Student: The target is a bacterial four helix bundle protein: MPVYKNFEDLPVWKISKDLAVEIYQVTKGEKFRKDYALVDQIRRAAISVSSNIAEGFERGSKKEFIQFLYIAKGSLGEVRSQLQVCFELGYINKEKLNTLLSQAYDLSNQLGAFISSIKKRIKI

The starting nanobody, numbered sequentially, is: QVQLQESGGGLVQPGGSLRLSCAASGDISKFEIMGWYRQSPGKQRELVATIVNGGGAGHVYSVKGRFTISRENAKNAWYLQMNSLKPEDTGVYYCHALSDGRGDSWGQGTQVTVSS

The predicted pose of the binder on its target:
């Protein structure tokens, strides 16, 4: 993975960071005010997406990068699940849910393709 | 080095639409990443949307649902359909491509202005 100099240049990292910031902004809403457990869980999952992309990149081996990208996909699955819970509890409206879910689904597909691209460049 | 050329920018009223095109001098089916960035005055260039080869499109939150990136391999081009434009979308839009053997390439930019 030497095509990019820094993990900050990766579009998947940029989109994952953008999603995490939006999750923080959304969970500052008044309806989340006393649900500390759900807020803490979804914020941790959202941050873990971008953090695992960055950590995998910094580890320096393509096999480790692939491993961390799969972990990032897993954290993204947690975010998607928790967003559905936020909607069902009335904490977010359907328009917000659909926008965030669509961004998360697109990012998951891009992570999958990125992993496949890396696998093709290493003969494993 | 692949050369990229943007077109389709212009002046439009809020709520309007524009379609940006990026024409490439090479075979885009071999690009790993294609994208659109924008730069507002006094700000840094920021990602708007990207295609990862084999993985489809991704968009930043602020444009999700309003903008759509797409590509047309037969024409060596990709596009940004911009709907429901807002004044905040004003800036210079750059297309970007990345290929493992060629490094990254940028277009020269096209101005998009959203104003009443």
């Amino acid at each position: 993975m030497p095509v990019y100099k820094n993990f900050e240049d990766l579009p998947v990292w940029k989109i994952s960071k953008d999603l995490a910031v939006e999750i923080y902004q959304v969970t500052k809403g008044e309806k989340f005010r006393k649900d500390y457990a759900l807020v803490d869980q979804i914020r941790r999952a959202a941050i873990s997406v971008s953090s695992n992309i960055a950590e995998g990149f910094e580890r320096g081996s393509k096999k480790e990068f692939i491993q961390f990208l799969y972990i990032a996909k897993g954290s993204l699955g947690e975010v998607r699940s928790q967003l559905q819970v936020c909607f069902e509890l009335g904490y977010i409206n359907k328009e917000k849910l659909n926008t965030l879910l669509s961004q998360a689904y697109d990012l998951s597909n891009q992570l999958g393709a990125f992993i496949s691209s890396i696998k093709k460049r290493i003969k494993i | 080095q692949v050369q990229l050329q943007e077109s389709g920018g212009g002046l439009v009223q809020p709520g309007g639409s524009l379609r940006l095109s990026c024409a490439a001098s090479g075979d885009i089916s071999k690009f790993e990443i294609m994208g659109w960035y924008r730069q507002s005055p006094g700000k840094q260039r920021e990602l708007v949307a990207t295609i990862v080869n084999g993985g489809g499109a991704g968009h930043v939150y602020s444009v999700k649902g309003r903008f759509t990136i797409s590509r047309e391999n037969a024409k060596n081009a990709w596009y940004l359909q911009m709907n429901s434009l807002k004044p905040e979308d004003t800036g210079v839009y750059y297309c970007h491509a990345l290929s493992d053997g060629r490094g990254d390439s940028w277009g020269q930019g096209t101005q998009v202005t959203v104003s009443s």

Tutor: All structures here, and every gain or loss in binding, are computed rather than measured.

Student: Is the nanobody variant with valine 52 to methionine, leucine 98 to proline and aspartate 100 to glutamate worse at binding?

Tutor: Yes, it is predicted to be far worse, so the start remains our template. There, Val52 rests against target Gln110 and Ala113, Leu98 meets target Val3 and Tyr4, and Asp100 grazes target Arg121. The variant cannot be placed reliably; proline may distort CDR3, the third binding loop.

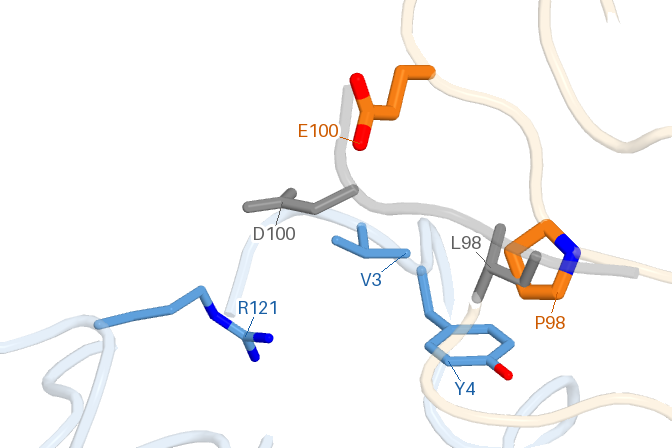
Glu100 and Pro98 overlaid near target Val3, Tyr4 and Arg121, with old side chains gray, new ones orange and target residues blue. Dashes in these pictures mark polar contacts in a single prediction; the text counts only contacts that most of the models share.

Student: Does isoleucine 33 to methionine with aspartate 100 to tryptophan improve recognition?

Tutor: Yes, predicted recognition improves greatly, making this the template. Trp100 lies against target Val3, Ile118 and Arg121 and hydrogen bonds to Ser117. Met33 keeps target Pro11 and trades Tyr4 for Val12 and Phe114. Binder Tyr37 gains target Lys14, while binder Leu98 loses target Val3. The large ring plausibly buries surface that aspartate cannot, though either substitution could contribute.

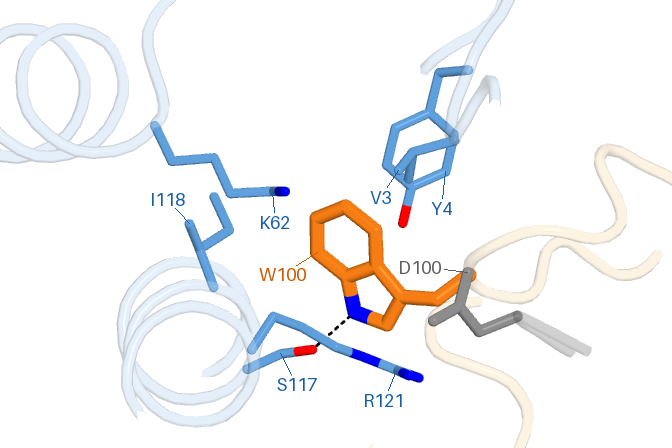
Aspartate 100 to tryptophan, beside target Val3, Ser117, Ile118 and Arg121.

Student: Which binds more tightly, the template or a variant with valine 52 to methionine and tryptophan 100 to glutamate?

Tutor: The template, by a wide predicted margin. No dependable complex emerges, perhaps because glutamate cannot replace the ring's packing against target Val3, Ile118 and Arg121.

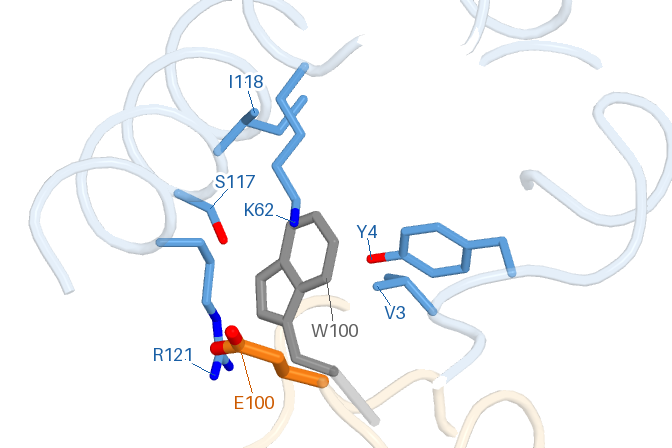
Tryptophan 100 to glutamate, overlaid near target Val3, Ile118 and Arg121.

Student: With methionine 33 to isoleucine, valine 52 to methionine and glycine 58 to alanine, would the binder hold more firmly?

Tutor: Yes, more firmly in the prediction, and this becomes the template. Ile33 regains target Tyr4, giving up Val12 and Phe114. Met52 reaches target Phe114 as well as Gln110 and Ala113. Ala58 nestles against target Gln110, which glycine only brushed, and Leu98 recovers target Val3. Fuller packing may explain the joint gain, and Met52's earlier setbacks probably reflect its accompanying substitutions.

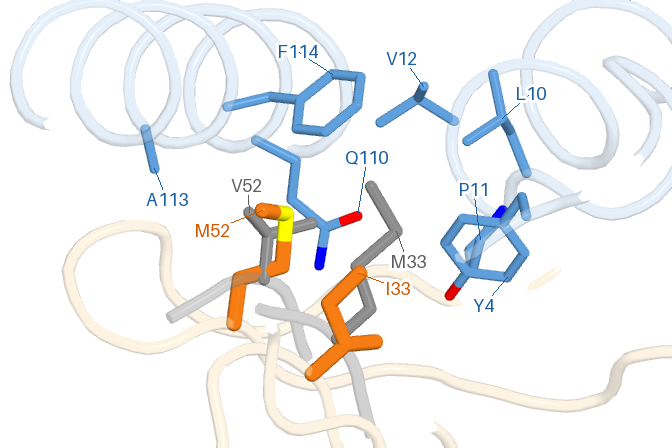
The Met52 and Ile33 substitutions, beside target Tyr4, Pro11, Gln110 and Phe114.

Student: Are threonine 50 to serine, glycine 55 to serine and glycine 56 to proline likely to make it stickier?

Tutor: No, it is predicted to be much less sticky, with no trustworthy placement. In the template, Thr50 touches target Pro11, and both Thr50 and Gly56 make backbone hydrogen bonds with target Gln110. Proline may disturb this loop, CDR2.

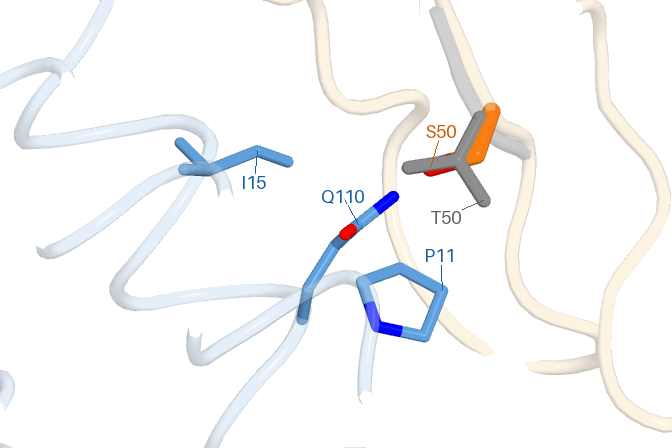
Threonine 50 to serine, overlaid near target Pro11, Ile15 and Gln110.

Student: Do threonine 50 to isoleucine and tryptophan 100 to serine make a better binder?

Tutor: No, a far worse one by prediction, with uncertain contacts. The template's Trp100 covers target Pro2, Val3, Phe114 and Arg121, a largely nonpolar patch that serine is probably too small to span.

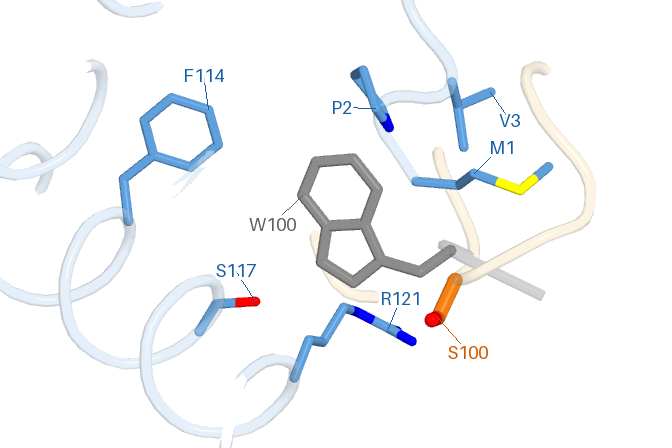
Tryptophan 100 to serine, overlaid near target Pro2, Val3 and Phe114.

Student: Is the variant with alanine 58 to glycine, leucine 98 to glutamate and tryptophan 100 to aspartate worse than the template?

Tutor: Yes, computed binding is far worse, and its position is unresolved. Carboxylates are costly to bury, so they may suit target Val3, Tyr4 and Phe114 poorly compared with leucine and tryptophan.

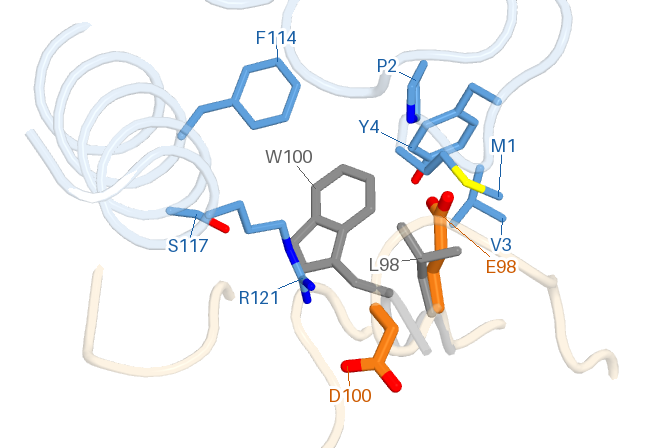
The Asp100 and Glu98 substitutions, overlaid near target Val3, Tyr4 and Phe114.

Student: Do threonine 50 to lysine, glycine 54 to asparagine and glycine 55 to serine improve recognition?

Tutor: No, modelled recognition worsens sharply, leaving no clear arrangement. Both glycines only skim the target around Ala113 but may help the loop turn. Lysine could also be too long for threonine's place against target Pro11.

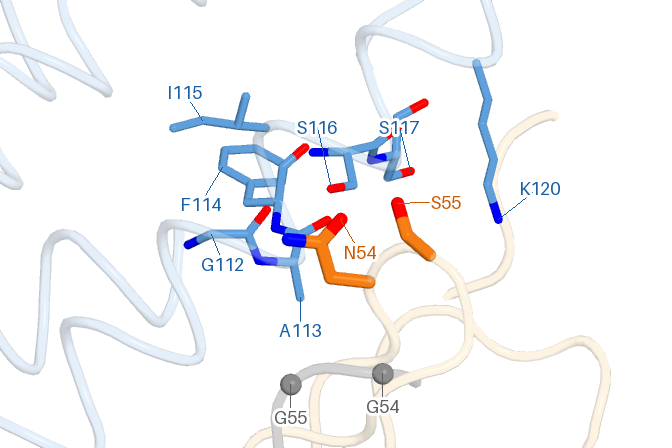
The Asn54 and Ser55 substitutions, overlaid near target Ala113 and Ser117.

Student: Compare threonine 50 to valine plus tryptophan 100 to phenylalanine with the template: which binds more tightly?

Tutor: The template is expected to, by far. The variant finds no convincing fit despite conservative substitutions. Valine lacks threonine's hydroxyl, and phenylalanine lacks the ring nitrogen available for hydrogen bonding to target Ser117; either could matter.

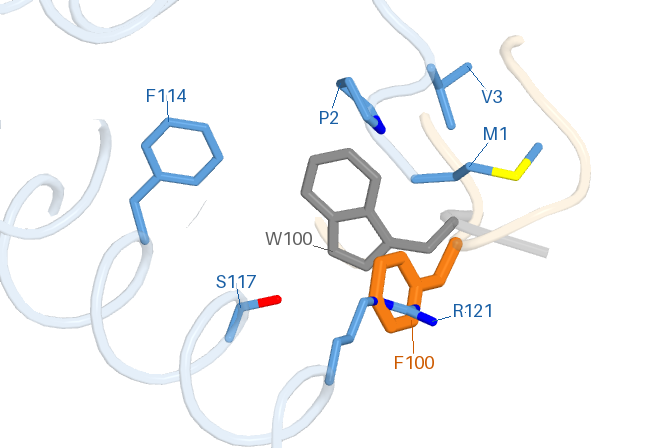
Tryptophan 100 to phenylalanine, overlaid near target Phe114, Ser117 and Arg121.

Student: Would threonine 50 to arginine, glycine 55 to alanine and glycine 56 to serine give a firmer hold?

Tutor: No, the predicted hold is much weaker, and the geometry is uncertain. Arginine may crowd target Pro11, while replacing the glycines could strain the backbone that bonds to target Gln110.

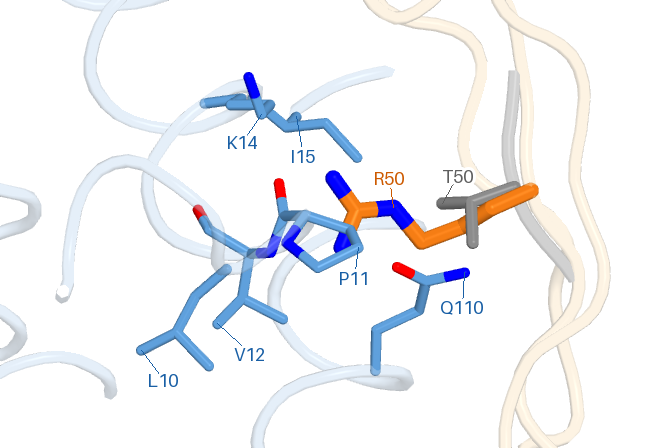
Threonine 50 to arginine, overlaid near target Pro11, Lys14 and Gln110.

Student: Should methionine 52 to valine, alanine 58 to aspartate and tryptophan 100 to glutamate make it stickier?

Tutor: No, it is expected to be far less sticky. No reliable structure shows why, but shortening Met52 and removing Trp100 probably sacrifices packing on target Phe114.

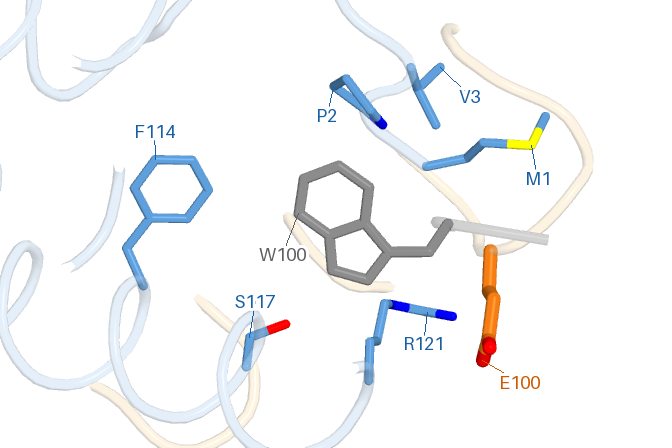
Tryptophan 100 to glutamate, overlaid near target Val3, Phe114 and Arg121.

Student: Does alanine 57 to threonine with leucine 98 to tryptophan make a better binder?

Tutor: No, a much worse one as modelled, without a settled orientation. Ala57 sits at the fringe of target Asp106 and Gln110, while Leu98 fits against target Val3 and Tyr4. Either position may lack room for more bulk.

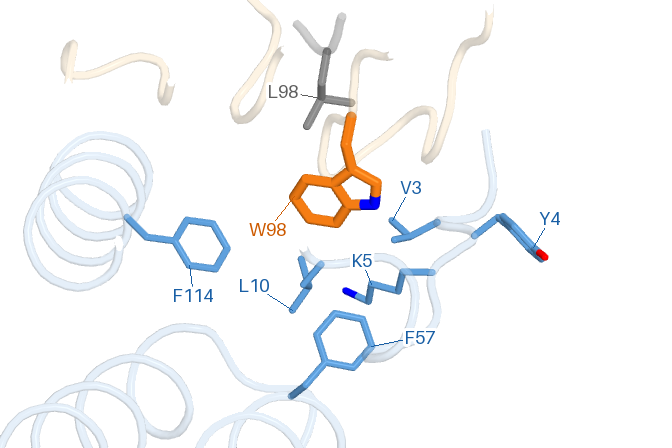
Leucine 98 to tryptophan, with target Val3, Tyr4 and Phe114.

Student: Is the variant with isoleucine 33 to proline and threonine 50 to isoleucine worse at binding?

Tutor: Yes, far worse in the prediction, which cannot position it securely. Ile33 and Thr50 both meet target Pro11, so reshaping them together may spoil that shared fit.

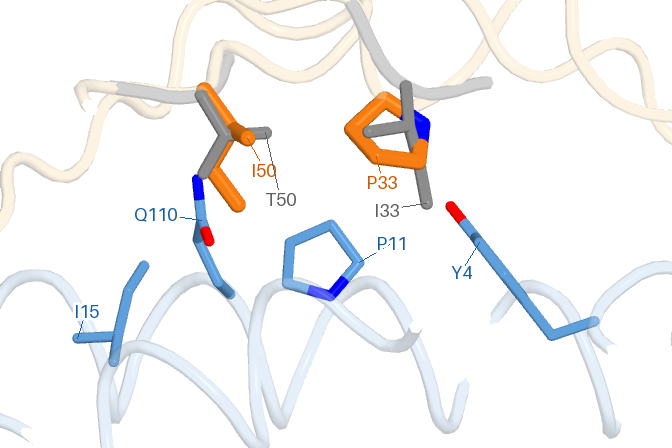
The Ile50 and Pro33 substitutions, overlaid near target Tyr4, Pro11 and Gln110.

Student: Do threonine 50 to glycine, glycine 55 to proline and glycine 103 to lysine improve recognition?

Tutor: No, computed recognition falls steeply, and the new contacts are unknown. Glycine removes the side chain facing target Pro11, and proline may bend CDR2. Gly103 hardly reaches target Val3, so lysine's part is unclear.

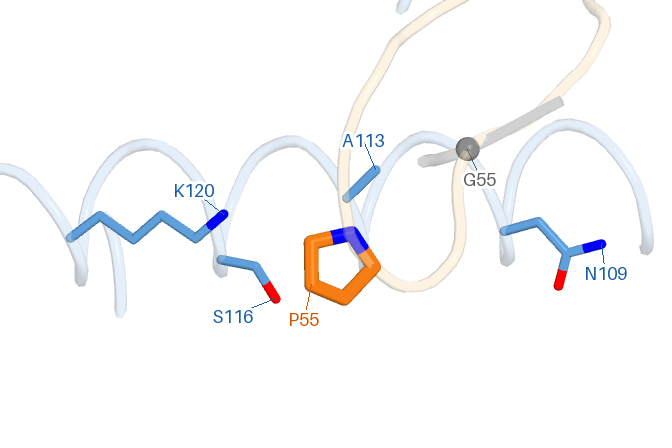
Glycine 55 to proline, overlaid near target Asn109 and Ala113.

Student: Which binds more tightly, the template or the variant with glycine 54 to leucine and alanine 58 to asparagine?

Tutor: Predictions strongly favor the template and leave the variant's placement doubtful. Gly54 merely grazes target Ala113, whereas Ala58 sits against target Gln110, where asparagine may be too large.

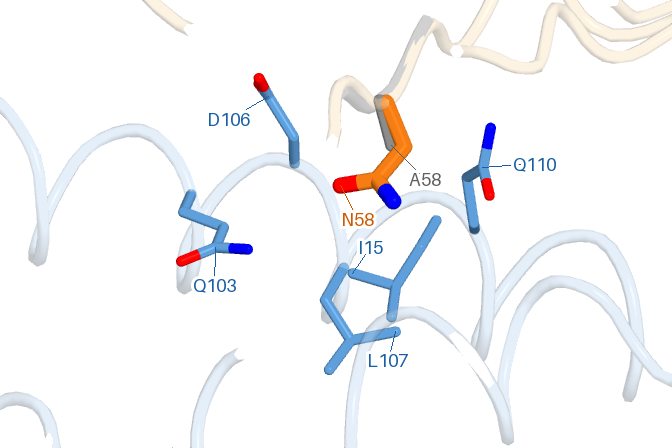
Alanine 58 to asparagine, overlaid near target Ile15, Asp106 and Gln110.

Student: With methionine 52 to leucine, alanine 58 to isoleucine and leucine 98 to arginine, would it hold more firmly?

Tutor: No, far less firmly by prediction, with no credible complex. Branched side chains may fit poorly around target Gln110, and arginine brings charge to leucine's place beside target Val3 and Tyr4.

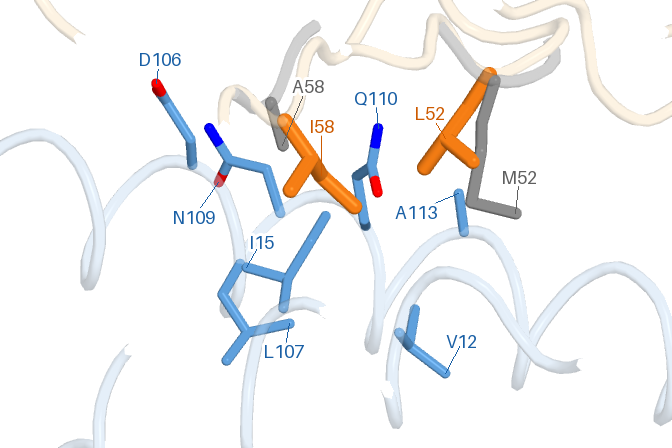
The Leu52 and Ile58 substitutions, overlaid near target Ile15, Gln110 and Ala113.

Student: Are just alanine 58 to isoleucine and leucine 98 to arginine likely to make it stickier?

Tutor: No, it is again predicted to be much less sticky and hard to place. This pair suffices for the loss even with Met52 retained, though crowding at target Gln110 and charge near target Val3 both remain possible causes.

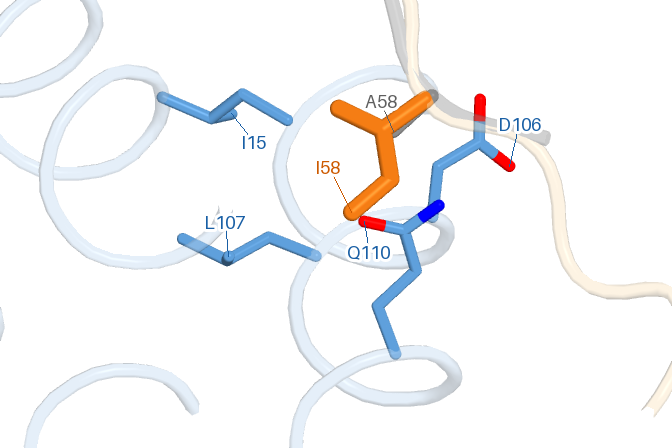
Alanine 58 to isoleucine, overlaid near target Ile15, Leu107 and Gln110.

Student: Do glycine 54 to leucine and histidine 59 to serine make a better binder?

Tutor: No, predicted binding is about the same, so the template stays. Leu54 lightly touches target Ala113 and now Lys120. Ser59 makes a backbone hydrogen bond with target Gln103, which histidine only brushed. Since Leu54 is tolerated here, Asn58 is the likelier cause of that earlier loss.

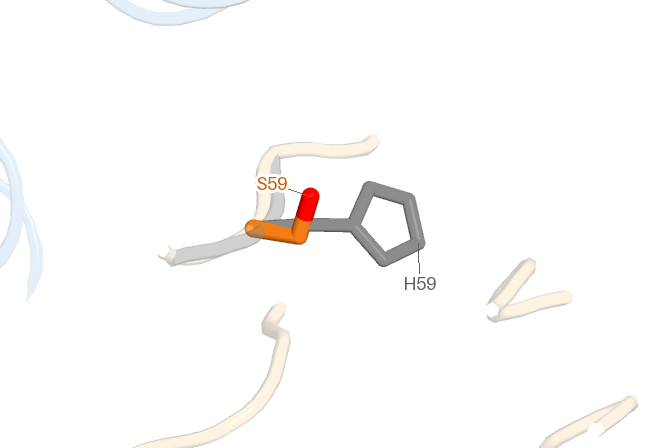
Histidine 59 to serine, with no target residue close enough to draw.

Student: Which design comes out best overall?

Tutor: The one carrying valine 52 to methionine, glycine 58 to alanine and aspartate 100 to tryptophan, predicted to bind far better than the start: QVQLQESGGGLVQPGGSLRLSCAASGDISKFEIMGWYRQSPGKQRELVATIMNGGGAAHVYSVKGRFTISRENAKNAWYLQMNSLKPEDTGVYYCHALSWGRGDSWGQGTQVTVSS

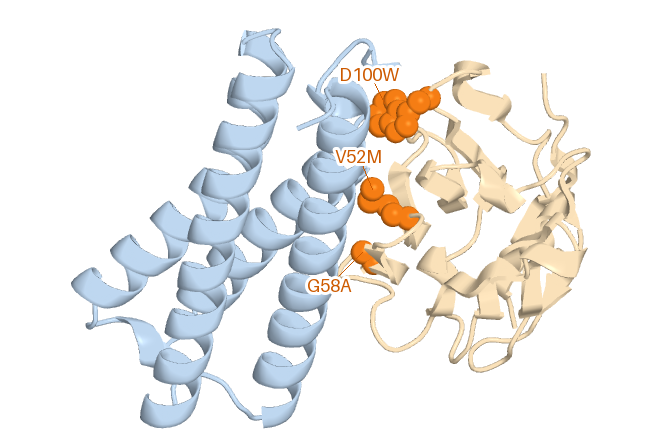
The final complex, with the target pale blue, the binder pale orange and side chains differing from the start as orange spheres.

Student: What does this target want from a binder?

Tutor: The predictions favor well-fitted nonpolar packing: tryptophan at binder position 100 against target Pro2, Val3, Phe114 and Arg121, with a hydrogen bond to Ser117; flexible methionine at 52 reaching target Phe114; small alanine at 58 against target Gln110; and medium aliphatic residues at 33 and 98 around target Tyr4.

The unvaried framework also carries the modelled interface. Tyr37 and Leu47 meet target Lys14, Val60 meets target Asp18, Tyr61 hydrogen bonds to target Asp18, Glu22 and Lys96, and Lys64 forms a salt bridge with target Asp106.

Because substitutions come in groups, individual blame is tentative. Still, the predictions favor keeping binder Thr50, Gly55, Gly56 and Trp100, and avoiding prolines in the loops, residues larger than alanine at 58, and charge or extra bulk at 98.